# Substitutions in an antibody Fv against an ArnR1-like winged helix domain

The starting design is a 223-residue antibody Fv, modelled against helices and adjoining loops of an ArnR1-like winged helix-turn-helix domain-containing protein from Myxococcota. All structures and effects on binding described here come from computation, and none from laboratory measurement.

Target sequence: MNGFADTQALPLLRLIVELRDADIPSNAVYLAAVSEYDHDAIDACLALLEAEQLICWSARGEQWTPTLRGLAIALNLPSFELGKPSFASSSSVKVA

Starting design: VH: QVQLQHSGGGLEQPGGSLRISCAASGFTLKIYATSWVRQAPGKGLQWVSTIFDKINVIHYADSVRGRFTVSRDTSKNMVYLQMNSLRVEDTALYYCVKGGPILLFWGQGTLVTVSS VL: DIQMTQSPATLSVSPGETVTLSCRASQSIRNDVAWYRHKAGQAPMILVSGASTRASGAPARFSGSGYGTEFTLTITSLQSEDFAVYYCLQYYSRLSTFGQGTKVEVK

Predicted structure:
């Protein structure tokens, strides 16, 4: 699995694109408001997405924006769904 | 000029239902969500629900989840709060608010009274 | 749930005074705090968001500060319209919660 295959980062990337298309700012406040991620999960996901150059911070817009690479990846992801699967404390639970 | 017109308040009995509504006009600022906030007599403000207008995301306070439903009519620029299984504790002045999570523009509210 | 505790419950002051209202969160919420003034018979009005960013249309005499769990709203040179109830709101959680309010009343 690559760094995003079994994590919450790719669903968050998709959400960032959906918020952009809806003209809603993609900052930590709105990402937390529209998702079920807690802020620690959001921060970890954003750090991964930035490190992979899939998003960048727009200081003027005070929000995250997808890069061209990030957009290409996100457009092949399913629409963001409210209510992610439950996870155990330090591990994940997979549903087949 | 932002305007929020409330309608539909009134008196109901416990277990009854009521729908209140809010018409919005005059927005020149970007507003991403509509919220309901209530204030029971002699009490403080309580957030009730938020709907994000352009995406299918709706959140409810635990005290109303399963009993209250937010909906919208985009052709009329209306937001509705359907209140079912009403309880005395639901007695409050209900505000329609443009905004969420930051509550930016508040209407004057509509009174809902639940008593036997 | 994140609880917001305001103090004092009531503050009796004269016009022209400077007052500071406090709000404490039950856990760290960074700066995801807004402040509202609610005058009797009127809709609440936003004063501050992001703990310290004065809202558009809010008078310059209002300023906010804080990060983490402790937040304050300062009103310099209190005006007649400032005798009202003030609420803090956390929006760190999608289940937003208000403090119980501080009533500012004329002495």
């Amino acid at each position: 699995m690559n760094g995003f295959a079994d994590t919450q980062a790719l669903p968050l990337l998709r959400l960032i694109v959906e918020l952009r298309d809806a003209d809603i700012p993609s900052n930590a406040v709105y990402l937390a408001a529209v998702s079920e991620y807690d802020h620690d999960a959001i921060d970890a996901c954003l750090a991964l997405l930035e490190a992979e150059q899939l998003i960048c911070w727009s200081a003027r817009g005070e929000q995250w924006t997808p890069t061209l690479r990030g957009l290409a990846i996100a457009l092949n992801l399913p629409s963001f769904e409210l209510g992610k699967p439950s996870f155990a404390s330090s591990s994940s639970v997979k549903v087949a | 000029q932002v305007q929020l017109q409330h309608s539909g308040g009134g008196l109901e009995q416990p277990g009854g239902s009521l729908r209140i509504s809010c018409a919005a006009s005059g927005f020149t600022l970007k507003i991403y969500a509509t919220s309901w906030v209530r204030q029971a007599p002699g009490k403080g403000l309580q957030w009730v629900s938020t709907i994000f207008d352009k995406i299918n995301v709706i959140h409810y306070a635990d005290s109303v989840r399963g009993r209250f439903t937010v909906s919208r009519d985009t052709s009329k620029n209306m937001v509705y709060l359907q209140m079912n299984s009403l309880r005395v504790e639901d007695t409050a002045l209900y505000y329609c608010v443009k905004g969420g999570p930051i509550l930016l523009f508040w209407g004057q509210g509509t009174l809902v009274t639940v008593s036997s | 749930d994140i609880q917001m505790t305001q103090s004092p419950a009531t503050l009796s002051v004269s016009p022209g005074e400077t007052v500071t209202l406090s709000c404490r969160a039950s856990q760290s919420i960074r700066n995801d705090v807004a402040w509202y003034r609610h005058k009797a018979g009127q809709a609440p009005m936003i004063l501050v968001s992001g703990a310290s960013t004065r809202a558009s249309g809010a008078p310059a005499r209002f300023s906010g500060s804080g990060y983490g769990t402790e937040f304050t709203l300062t009103i310099t040179s209190l005006q007649s319209e400032d005798f009202a109830v003030y609420y803090c709101l956390q929006y760190y959680s999608r289940l937003s919660t208000f403090g119980q309010g501080t009533k500012v009343e004329v002495k």

Binder residues carry the label VH or VL, and numbering runs sequentially along each chain instead of following an antibody scheme.

The heavy chain covers a largely nonpolar patch. VH Y32 lies against target D23, I24, P25 and Y30, while VH F52 and P101 share target Y30 and A33. VH F52, I55 and V57 gather around target V34. Nearby, VH K30 forms a salt bridge with target D23, VH K54 rests on target A22, and VH H59 hydrogen-bonds to the backbone of target A33. In the light chain, VL Y91 meets target V29, VL R30 and Y92 meet target H39, and VL R94 lies across target A33 and E36. This design is the current lead until another outperforms it.

## The heavy-chain loops and target H39

With VH I55→V, the binder is expected to bind less tightly. The CDR-H2 isoleucine spans target I24 and V34, whereas valine, one carbon smaller, reaches only V34. VH K54 picks up contact with target I24, and VH Y32 loses contact with target D23. The likely cost is poorer filling of the nonpolar patch, and isoleucine stays.

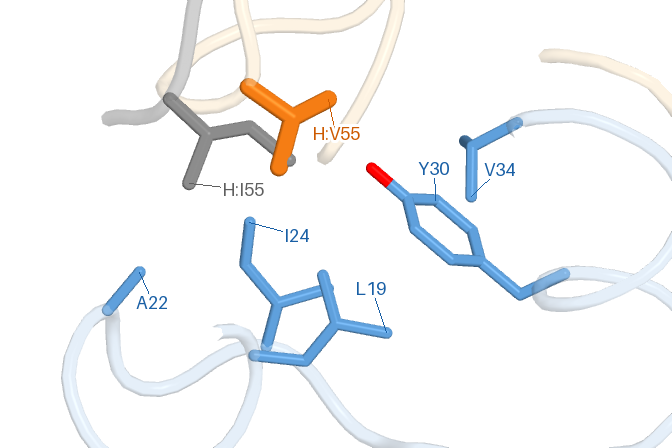
VH I55→V near target I24 and V34, with the old side chain in gray, the new one in orange and target residues in blue. Each close-up shows one of several predicted models, with close polar atoms joined by dashes; the description keeps to bonds found in a majority of the models.

The paired substitutions VH H59→W and VH G100→I are predicted to weaken binding greatly. Tryptophan in CDR-H2 keeps the hydrogen bond to the backbone of target A33. In CDR-H3, glycine only grazes target Y30, and the isoleucine hydrogen-bonds to that residue through its own backbone. However, the binder shifts and VH P101 comes away from target A33. Added bulk may disturb the fit, though either substitution could be responsible. Neither is kept.

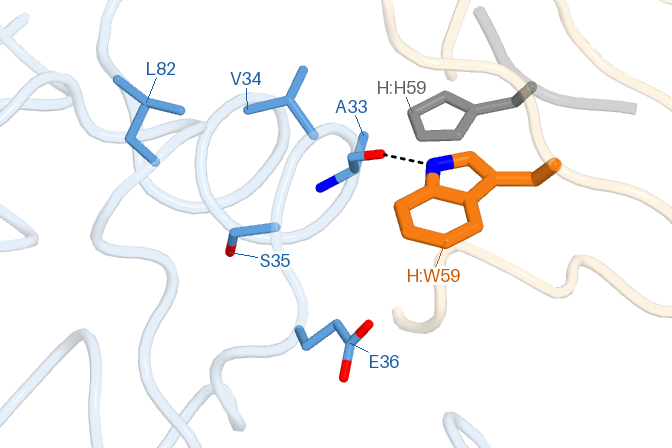
VH H59→W beside target A33, V34, S35 and E36.

Our calculations indicate that VL R30→F strongly disfavors complex formation. The CDR-L1 arginine lies against target H39, and with phenylalanine the binder has no reliable placement from which to read new contacts. Since this is a lone substitution, the loss belongs to this position, which may need a flexible, polar side chain. Arginine is retained.

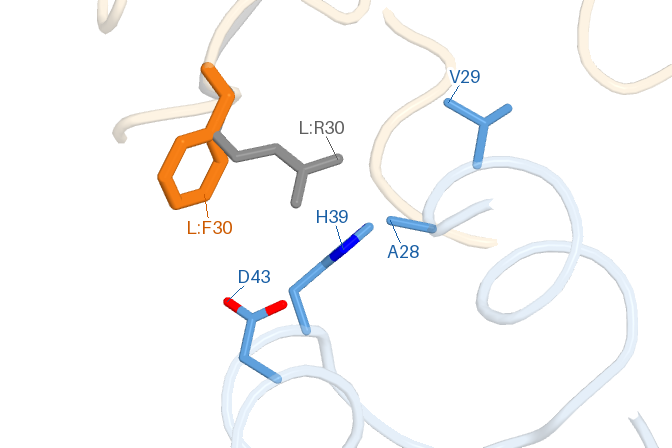
VL R30→F laid onto the earlier design's pose, near target V29, H39 and D43.

The predicted outcome of VH I58→V with VL Y92→R is a much less stable complex. VH I58 has no lasting contact with the target, but VL Y92 in CDR-L3 both presses against target H39 and hydrogen-bonds to it through the binder backbone. The variant's position on the target is uncertain. Loss of the tyrosine is the more plausible cause, although the pair cannot establish that. The starting design remains the current lead.

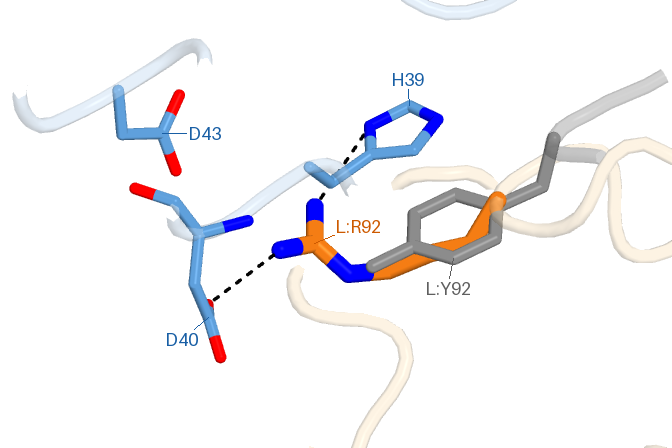
VL Y92→R beside target H39, D40 and D43.

## The base of CDR-H3 and the interface rim

With VH L104→D, the binder is expected to bind more tightly. Neither leucine nor aspartate makes steady contact with the target from this CDR-H3 position, and elsewhere VL R30 stops packing against target H39. These contacts do not explain the gain, which might come indirectly from loop shape or overall charge. This design becomes the current lead.

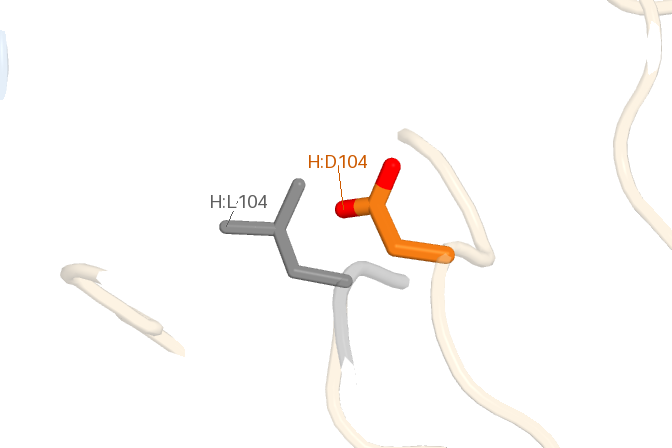
VH L104→D, with no target residue close enough to be drawn.

Tyrosines in both chains, VH V57→Y and VL R30→Y, are predicted to weaken binding sharply. In the current lead, the valine sits against target V34 and L82, and the arginine hydrogen-bonds to target H39. No dependable binding arrangement emerges for the variant. This echoes the phenylalanine result at VL 30, but a ring at VH 57 may contribute too. Both substitutions are dropped.

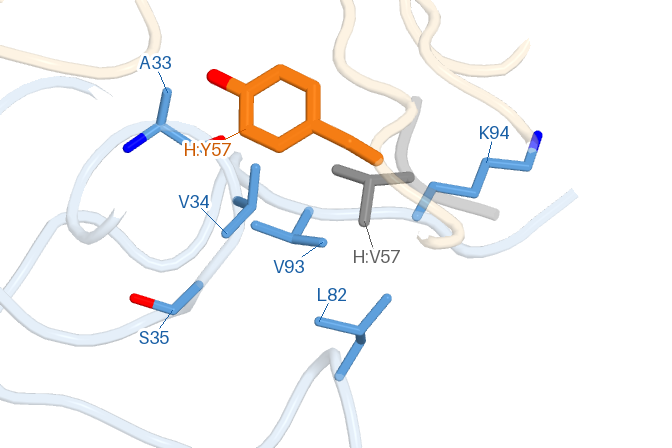
VH V57→Y laid onto the earlier design's pose, near target A33, V34 and L82.

Our calculations indicate that VL Y92→L with VL R94→K disfavors complex formation. Leucine preserves both the packing and the backbone hydrogen bond with target H39. At VL 94, arginine bonds to the backbone of target S35 and lies against target E36, forming a salt bridge. Lysine gives up E36 and bonds to the backbone of target A32 and S35. VH K54 gains a salt bridge to target D23, and VL R30 again rests on target H39, yet these gains do not compensate. The pair leaves open which substitution is costly, and the current lead stands.

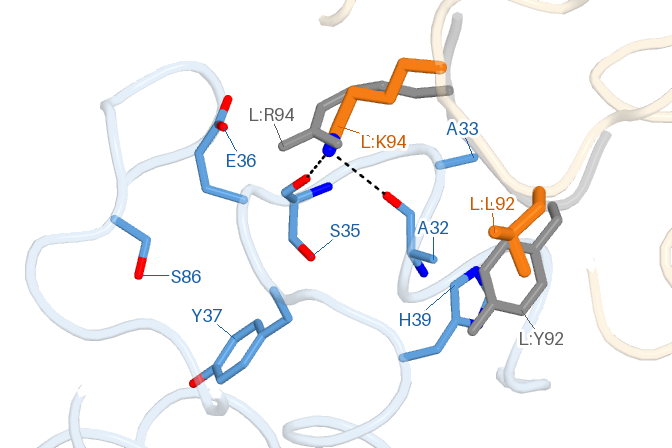
VL Y92→L and VL R94→K with target A32, S35, E36 and H39.

The computed outcome of VH Y32→R with VL R94→Y is a complex of about the same stability. In CDR-H1, broad contact with target D23, I24, P25 and Y30 shrinks to I24 alone. The tyrosine at VL 94 lies on target A33 and E36 without the arginine's polar bonds, while VH H59 gains a hydrogen bond to target E36. Both positions may be tolerant, or a gain may mask a loss. The pair is not carried forward.

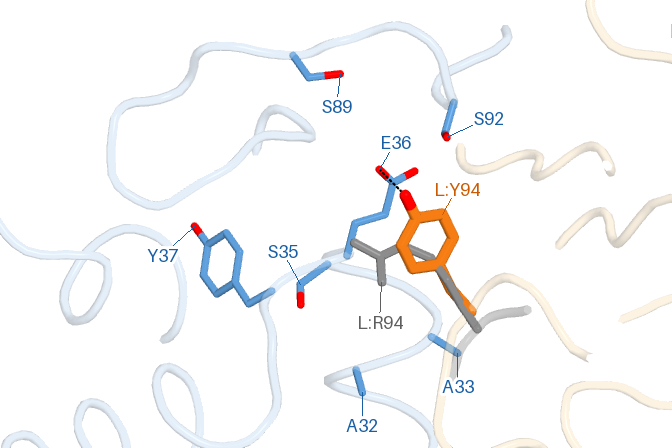
VL R94→Y near target A33, S35 and E36.

## CDR-H2 and its neighbors

With VH K30→R and VH V57→Y, the binder is expected to bind far less tightly. It adopts a different pose, in which the arginine has no stable contact to replace the lysine's salt bridge with target D23. VH 57 leaves target V34 and L82 for target V29, Y30 and A33, the surface that VH P101 covers in the current lead. The ring may favor a competing, poorer arrangement, though its effect is not isolated. The current lead is unchanged.

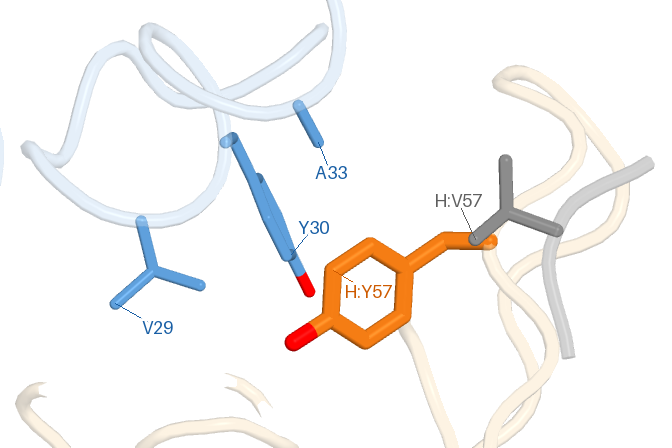
VH V57→Y with the old binder laid onto the new pose, beside target V29, Y30 and A33.

The heavy-chain pair VH K54→G and VH G100→Y is predicted to weaken binding severely. It removes the side chain resting on target A22 and inserts a large ring where glycine just brushes target Y30. The resulting complex is poorly defined. Crowding at VH 100 would fit the earlier isoleucine design, but a glycine could also loosen CDR-H2. Neither substitution is adopted.

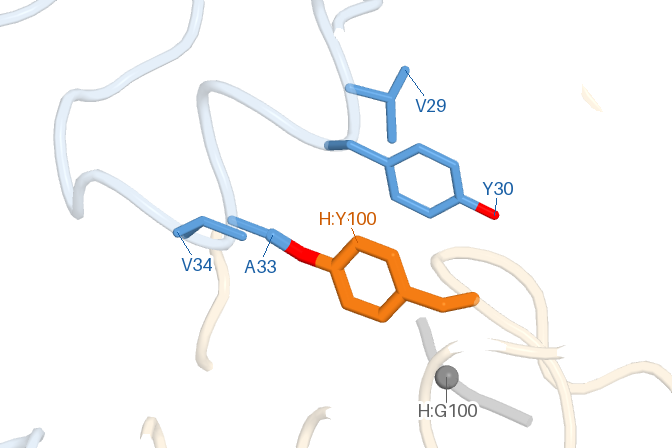
VH G100→Y near target V29, Y30, A33 and V34.

Our calculations indicate that VH I55→E with VL Y92→L heavily disfavors complex formation. The original residues cover target I24 and V34 and target H39, respectively, and the variant cannot be placed with confidence. Leucine at VL 92 keeps its contacts in the earlier pairing, so suspicion falls more on glutamate, whose charge would be costly to bury against nonpolar side chains. Together with the valine result, this suggests that VH 55 needs both reach and hydrophobicity. The design is set aside.

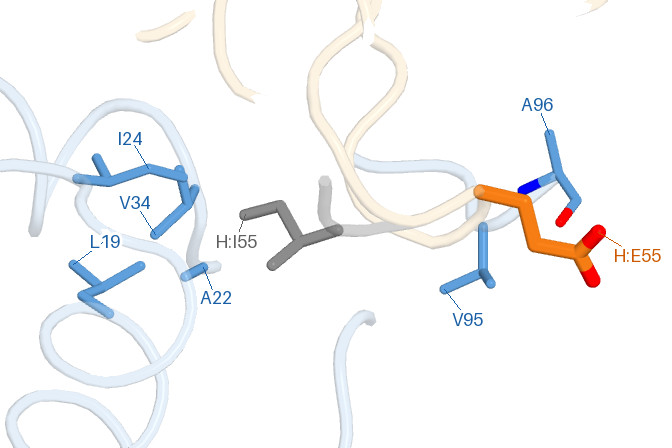
VH I55→E laid onto the earlier design's pose, near target L19, A22, I24 and V34.

The predicted outcome of VH F52→L with VH K54→H is a greatly destabilized complex. In the current lead, phenylalanine spans target Y30, A33 and V34, and lysine touches target A22. The variant finds no convincing position. Leucine may be unable to replace the broad aromatic face on this helix, although histidine could share the blame. Both original residues stay.

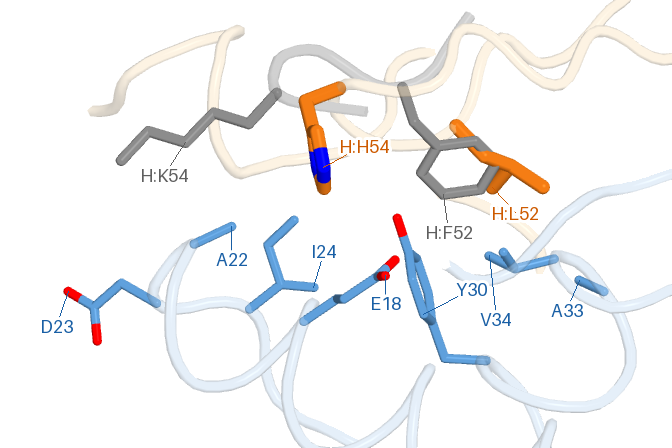
VH F52→L and VH K54→H with target A22, D23, Y30, A33 and V34.

## Around target D23, E36 and D43

With VH K30→N and VL N31→D, the binder is expected to bind more tightly. Asparagine gives up the lysine's packing and salt bridge with target D23, but VH K54 now forms a salt bridge there. VL 31 has no persistent target contact before or after. Both substitutions make the binder less positive while target D23 keeps a partner, which may help, but their contributions cannot be separated. Both enter the current lead.

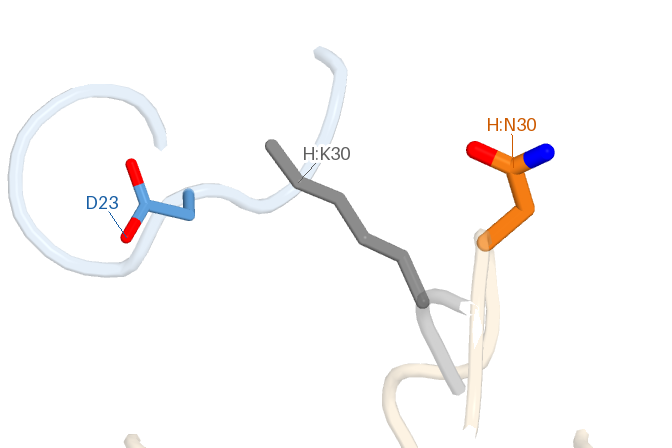
VH K30→N beside target D23.

The CDR-H2 and CDR-L3 substitutions VH V57→K and VL L95→P are predicted to strengthen binding. Where valine sits against target V34 and L82, lysine only skims target V34, F80, E81 and L82. Neither residue at VL 95 holds a target contact. The pose shifts, giving VL R30 a salt bridge to target D43 and VL R94 a hydrogen bond to the backbone of target A33. Packing is lost between VH I55 and target L82, and between VL R94 and target E36. Proline may stiffen its loop favorably, or lysine may suit the surface near target E81. The two are carried forward together as the current lead.

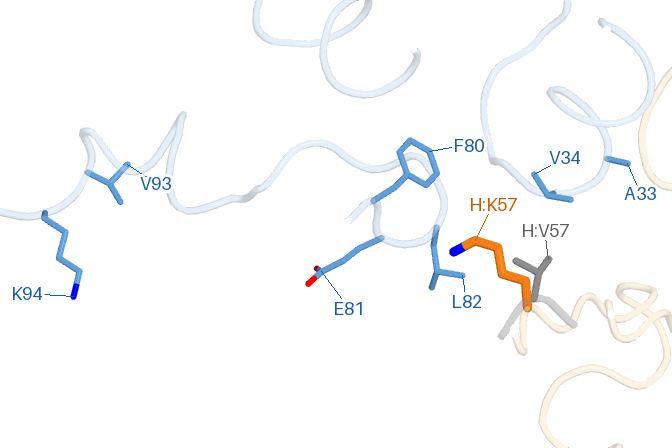
VH V57→K near target V34, F80, E81 and L82.

Our calculations indicate that VL R94→K is roughly neutral toward complex formation. Lysine keeps the hydrogen bonds to the backbone of target A33 and S35, adds target A32, and loses the salt bridge to target E36. VH H59 also comes against target V34. The salt bridge thus appears replaceable. This points to VL Y92→L as the cost in the earlier CDR-L3 pair, although the surrounding design has since changed. Arginine stays.

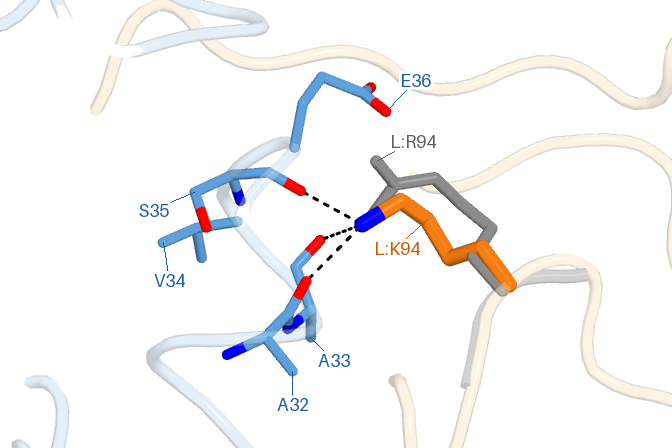
VL R94→K beside target A32, A33, S35 and E36.

The modelled outcome of VL R30→S with VL Y92→S is a far less stable complex. Serine at VL 30 loses the salt bridge to target D43 and scarcely reaches target H39. Serine at VL 92 hydrogen-bonds to target H39 but lacks the tyrosine's packing, and VL R94 loses its bond to target S35. New hydrogen bonds from VH K57 and H59 to the backbone of target F80 and V34, respectively, do not make up the difference. Short polar side chains seem inadequate at one or both positions, and the pair is discarded.

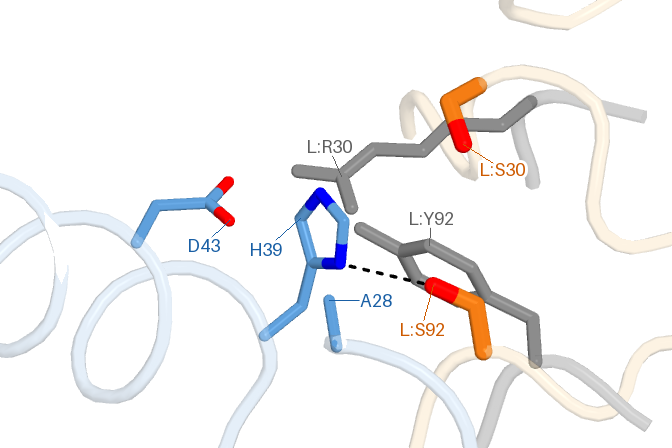
VL R30→S and VL Y92→S with target A28, H39 and D43.

## The tip of CDR-H3

With VH G100→N and VH P101→A, the binder is expected to bind much less tightly. In the current lead, glycine lightly touches target Y30 and proline nestles against target V29, Y30 and A33. The variant has no well-defined pose. Glycine's backbone freedom and proline's ring may together shape a turn that fits this helix, and changing both could lose that shape along with nonpolar contact. The current lead is retained.

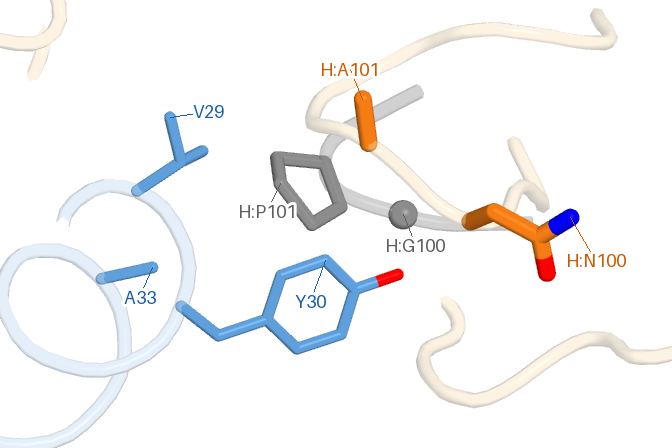
VH G100→N and VH P101→A beside target V29, Y30 and A33.

## The whole interface

The best design overall carries VH K30→N, V57→K and L104→D with VL N31→D and L95→P. It is predicted to bind far better than the starting design, and its modelled interface is well defined.

Final design: VH: QVQLQHSGGGLEQPGGSLRISCAASGFTLNIYATSWVRQAPGKGLQWVSTIFDKINKIHYADSVRGRFTVSRDTSKNMVYLQMNSLRVEDTALYYCVKGGPILDFWGQGTLVTVSS VL: DIQMTQSPATLSVSPGETVTLSCRASQSIRDDVAWYRHKAGQAPMILVSGASTRASGAPARFSGSGYGTEFTLTITSLQSEDFAVYYCLQYYSRPSTFGQGTKVEVK

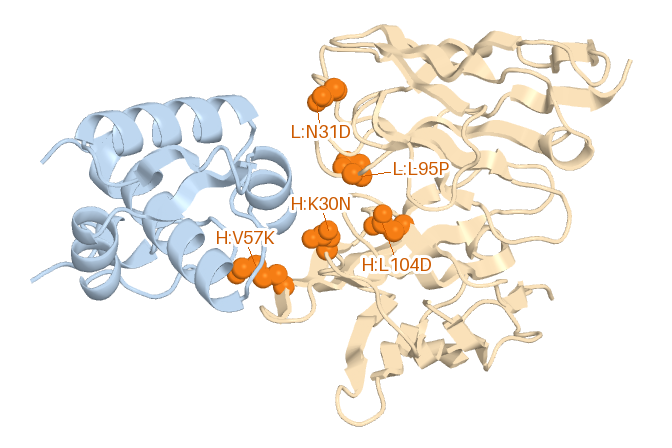
The whole final complex, with the target in pale blue, the binder in pale orange and side chains that differ from the start as orange spheres.

The predictions favor a preserved nonpolar center with adjustments around it, since none of the retained substitutions makes a firm target contact itself. Over target I24, V29, Y30, A33 and V34, they favor isoleucine at VH 55 and, on the evidence of paired substitutions, an aromatic ring at VH 52 and glycine followed by proline at VH 100 and 101. VH Y32 and VL Y91 extend this cover, though the former can be replaced in one pairing and the latter is untested.

At the polar rim, the favored arrangement places VL R30 at target D43, VL Y92 against target H39, and a lysine at target D23, supplied here by VH K54. VH H59 and VL 94 hydrogen-bond to the target backbone around A33, with arginine and lysine serving about equally at VL 94.

The predictions argue most directly against shortening VH I55 or putting phenylalanine at VL 30. Less directly, they discourage an acid at VH 55, tyrosine at VH 57, added bulk at VH 100, other uncharged residues at VL 30, and loss of the ring at VL 92.